# Nanobody mutants against an Xcc1710-like domain

The target is an Xcc1710-like domain-containing protein from Gammaproteobacteria.

Target sequence: MNFSLADSADGFNIQAFEPGEIRINERIFTRNLILTPEKLLEDWPAEDVASLQDTHFEAILELAPDILLLGTGERQIFPSAACYANLMSRRIGIEIMDTAAACRTYNILAAEDRRVAAALLLR

Starting nanobody, numbered sequentially along the chain: QVQLQESGGGLVQPGGSLRLSCAASGFTISGYTMSWVRQAPEKGLEWVSTIEGPRGYIYYKDSVKGRFTVSRDNAKNTLYLQMNSLKPEDAAQYYCARLRGFAPPSDTSAIRLRGQGTQVTVSS

All structures and binding outcomes here are predicted rather than measured.

## 1. G53N

The starting nanobody is the current lead, and its CDR2 residue G53 only grazes target D66. With G53N, computed binding goes down sharply. The model finds no reliable pose, perhaps because the loop needs glycine's small size or backbone flexibility.

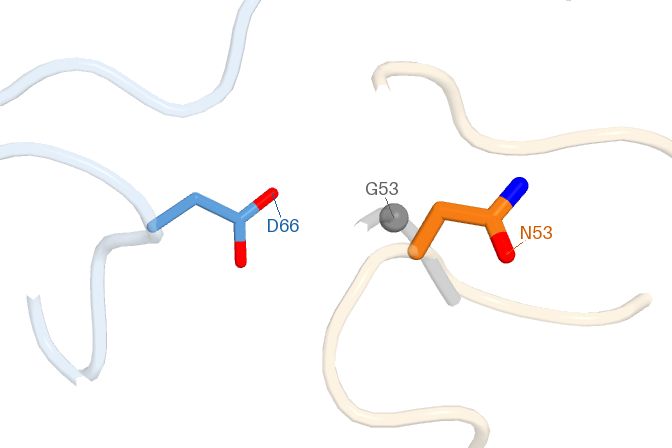
G53N beside target D66, with the old side chain in gray, the new one in orange and the target's residues in blue. Dashes in these pictures mark polar contacts in a single prediction; some don't hold up in repeat predictions, and the text doesn't count them.

## 2. F102G

F102G removes a CDR3 ring that rests against target T36, P37, E38, P65, R115 and V116. Predicted binding is greatly reduced. No convincing complex forms, which suggests that the ring anchors the nanobody by covering the nonpolar parts of these residues.

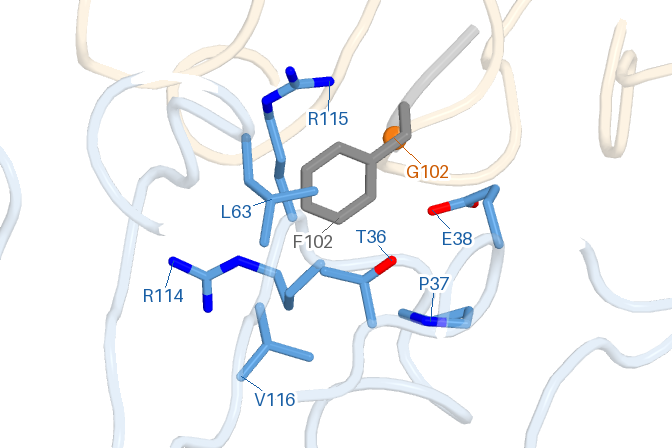
F102G among target T36, P37, E38, L63, R114, R115 and V116.

## 3. G101D

G101D puts an acid in place of a CDR3 glycine whose backbone hydrogen-bonds to target R115 and to the backbone of target D113. By the model, this mutant is far less likely to bind. It cannot be placed with confidence, possibly because a side chain crowds the close approach those bonds require.

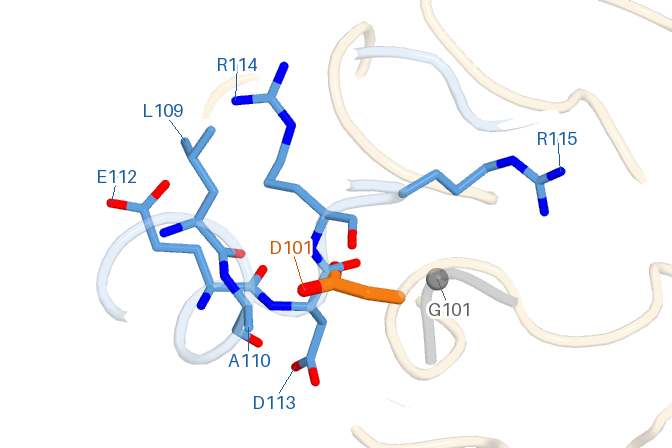
G101D laid onto the current lead's pose, with target L109, A110 and E112 through R115.

## 4. L99F

L99F enlarges a CDR3 residue that makes only glancing contact with target D113. The mutant underperforms in silico. F99 touches D113 just as lightly, so the contacts do not explain the decline.

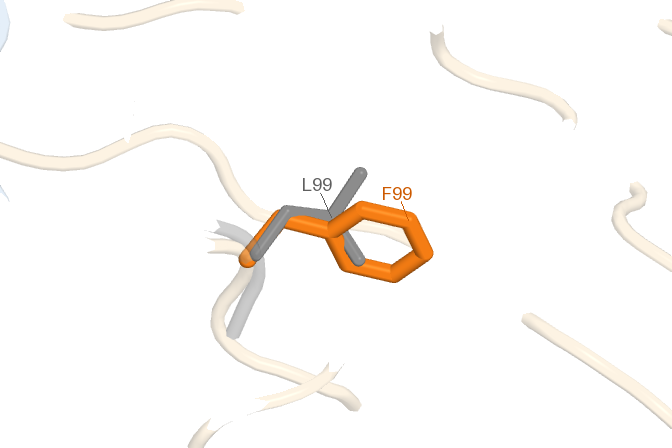
L99F, with no target residue near enough to draw.

## 5. E52R

E52R reverses the charge of a CDR2 residue that forms a salt bridge with target R115. Predicted binding is essentially unchanged, and the mutation is not kept. R52 lies against R115 despite their like charges, while binder R55 loses its hydrogen bonds to target A64 and R91 but also its own unfavorable proximity to R115. The original salt bridge appears dispensable.

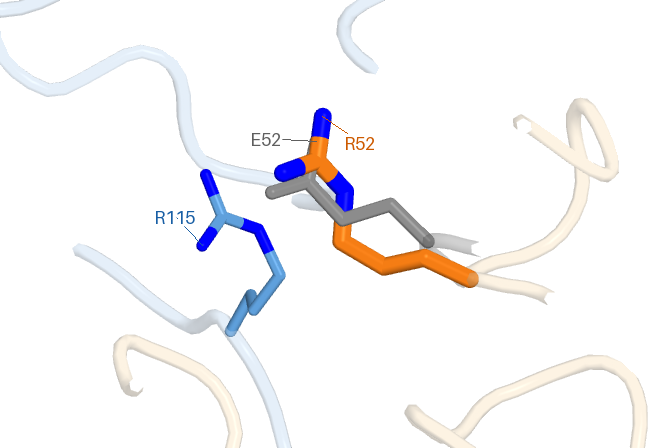
E52R next to target R115.

## 6. G101H

G101H introduces an imidazole ring where the binder's backbone bonds to target D113 and R115. Computed binding drops steeply. No dependable pose emerges, and since histidine is mostly neutral, aspartate's negative charge is unlikely to be the whole problem at this position.

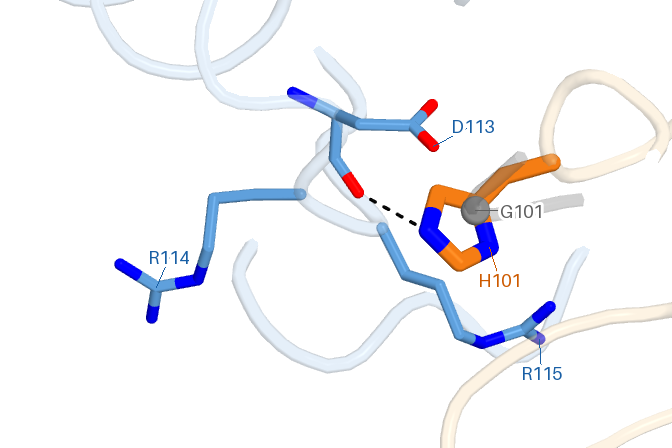
G101H with target D113, R114 and R115.

## 7. G101T

G101T gives the same glycine, the backbone partner of target D113 and R115, a compact, branched side chain. The mutant underperforms the current lead by a wide margin in silico. Its placement is again uncertain, suggesting that even modest bulk is too much here.

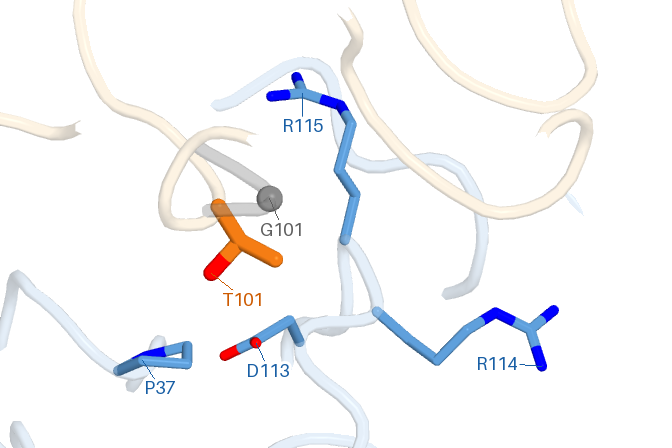
G101T with target P37, D113, R114 and R115.

## 8. R55Q

R55Q shortens and neutralizes a CDR2 arginine. R55 forms a salt bridge with target D66, hydrogen-bonds to the backbone of target A64, and holds target R91 through packing and a backbone hydrogen bond. Predicted binding is reduced. Q55 still leans on R91 and bonds to the backbone of target R90, which probably does not make up for the lost polar contacts and shorter reach.

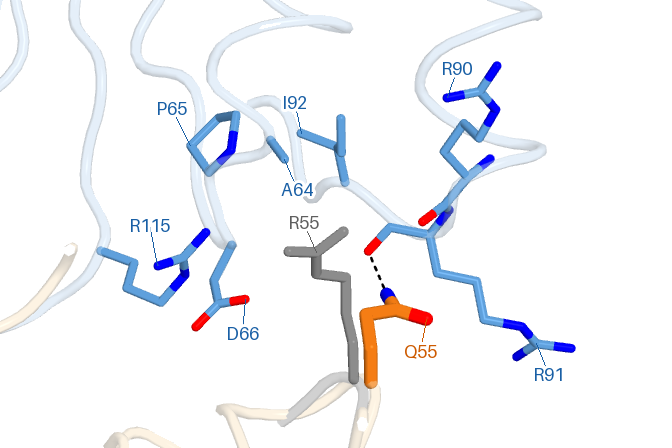
R55Q amid target A64, P65, D66, R90, R91, I92 and R115.

## 9. R98N

R98N replaces a CDR3 arginine that forms a salt bridge with target D113. The model rates this mutant much less likely to bind. It yields no trustworthy pose, so the cause could be the missing charge pair or a change in how CDR3 folds.

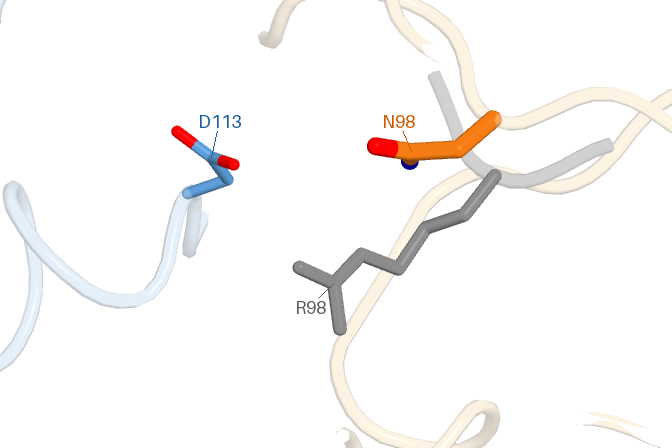
R98N near target D113.

## 10. R112H

R112H alters another CDR3 arginine, which sits against target D113 and pairs with its charge. Computed binding goes down. H112 stays in contact and hydrogen-bonds to D113, while binder R55 loses its backbone bond to target R91. A largely neutral hydrogen bond seems a poor substitute for the salt bridge.

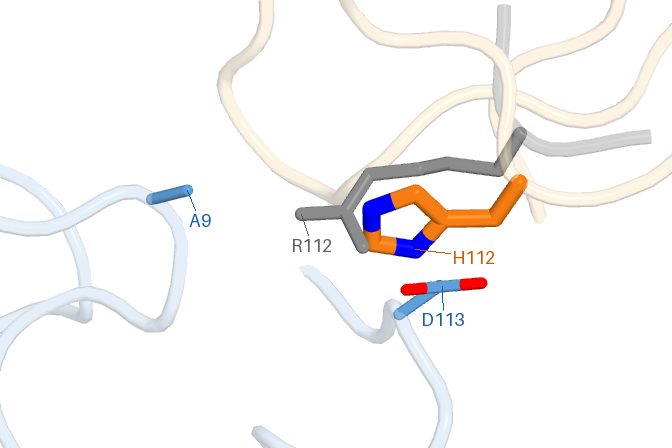
Binder mutation R112H with target A9 and D113.

## 11. G101N

G101N places asparagine, which often adopts glycine-like backbone angles, at the position bonded to target D113 and R115. Predicted binding is heavily reduced, leaving the starting nanobody as the current lead. No credible complex results. With aspartate, histidine, threonine and asparagine all behaving alike, lack of room is the simplest inference.

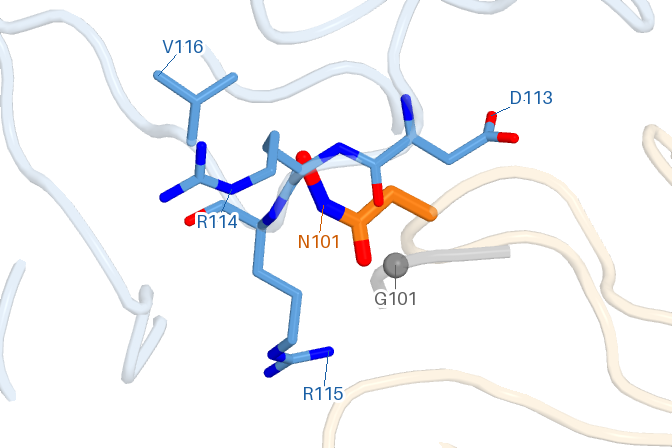
G101N with target D113 through V116.

## 12. P54H

P54H exchanges a CDR2 proline that rests on target D66 for histidine. Computed binding goes up, and this mutant becomes the current lead.

H54 keeps the contact and adds a hydrogen bond from its backbone to D66. Binder R55 trades its D66 salt bridge for a backbone bond to the same residue, loses its backbone bond to target R91, and no longer sits close to target R115. Proline lacks an amide hydrogen, so replacing it plausibly lets the loop's backbone engage the carboxylate.

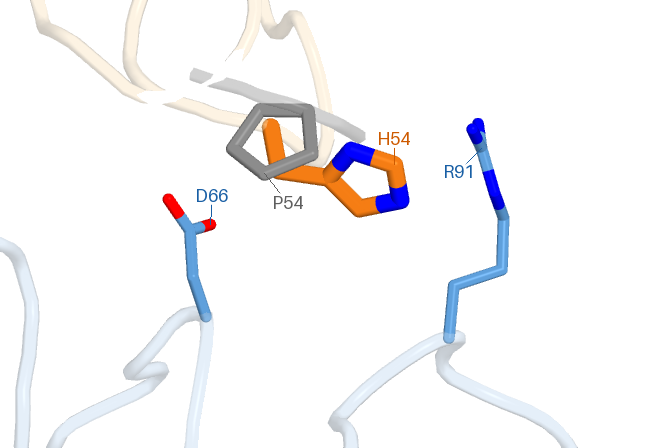
P54H with target D66 and R91.

## 13. R55L

R55L is made on the P54H lead. There, R55 hydrogen-bonds to the backbones of target A64 and R90, bonds through its own backbone to target D66, and lies along target R91 and I92. The mutant underperforms severely in silico and is set aside. L55 retains only the packing against R91. As with glutamine, the likely shortfall is the loss of arginine's long reach and hydrogen-bonding tip.

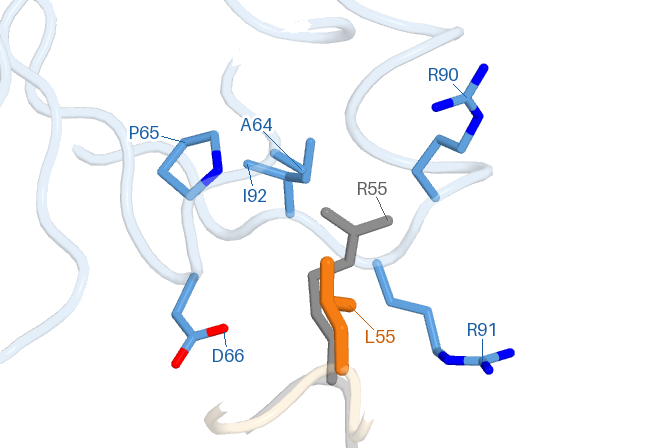
R55L with target A64, P65, D66, R90, R91 and I92.

## 14. F102S

F102S, also on the P54H lead, substitutes a small polar group for the ring nestled among target T36, P37, E38, P65, R115 and V116. Computed binding falls a long way. As with glycine, the model settles on no clear pose, consistent with a site that needs a large side chain to fill it.

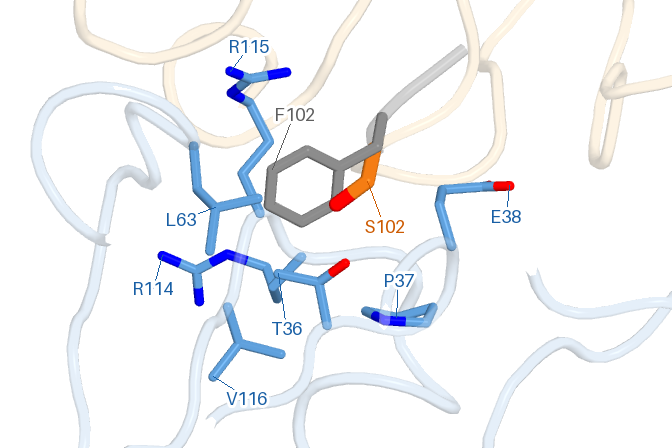
F102S among target T36, P37, E38, L63, R114, R115 and V116.

## 15. F102W

F102W puts a larger aromatic in place of the phenylalanine contacting target T36, P37, E38, P65, R115 and V116. Predicted binding is improved over the P54H lead, and the mutation is carried forward.

W102 keeps those contacts, reaches target L63 and hydrogen-bonds to the backbone of V116. Elsewhere, binder Y32 gains packing and a hydrogen bond with target E112, and binder R55 regains its backbone bond to target R91. Binder E52 lets go of target R115, and H54 loses its packing against target D66. The indole probably helps by filling the site more completely while supplying a hydrogen-bond donor.

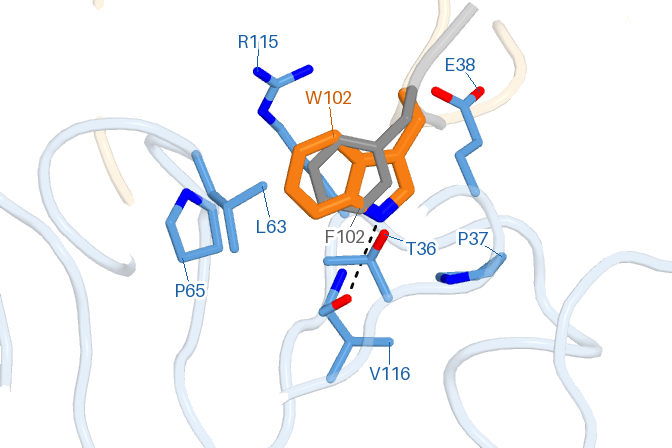
F102W among target T36, P37, E38, L63, P65, R115 and V116.

## The resulting design

The best design combines P54H and F102W. It far outperforms the starting nanobody in silico, although confidence in its predicted interface is moderate.

Final sequence: QVQLQESGGGLVQPGGSLRLSCAASGFTISGYTMSWVRQAPEKGLEWVSTIEGHRGYIYYKDSVKGRFTVSRDNAKNTLYLQMNSLKPEDAAQYYCARLRGWAPPSDTSAIRLRGQGTQVTVSS

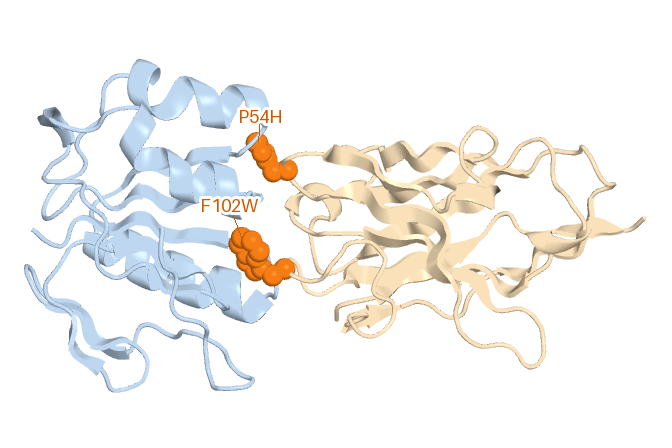
The whole final complex, with the target in pale blue, the binder in pale orange and the side chains changed by P54H and F102W as orange spheres.

## What this target wants from a binder

The predictions favor a large aromatic at binder position 102, with tryptophan the best of those tried, seated among target P37, L63, P65 and V116. Beside it they favor glycine at 101, whose backbone meets target D113 and R115. Arginine is preferred at binder 112, paired with target D113, and at 98, although the R98 salt bridge does not appear in the final interface.

In CDR2, the model favors histidine over proline at 54, apparently for a backbone that can bond to target D66, and a long, polar arginine at 55 alongside target R91 and I92. The charge at binder 52 seems to matter little.

The predictions argue against adding a side chain at 101, shrinking 102, shortening the arginines at 55, 98 or 112, and introducing asparagine at 53 or phenylalanine at 99.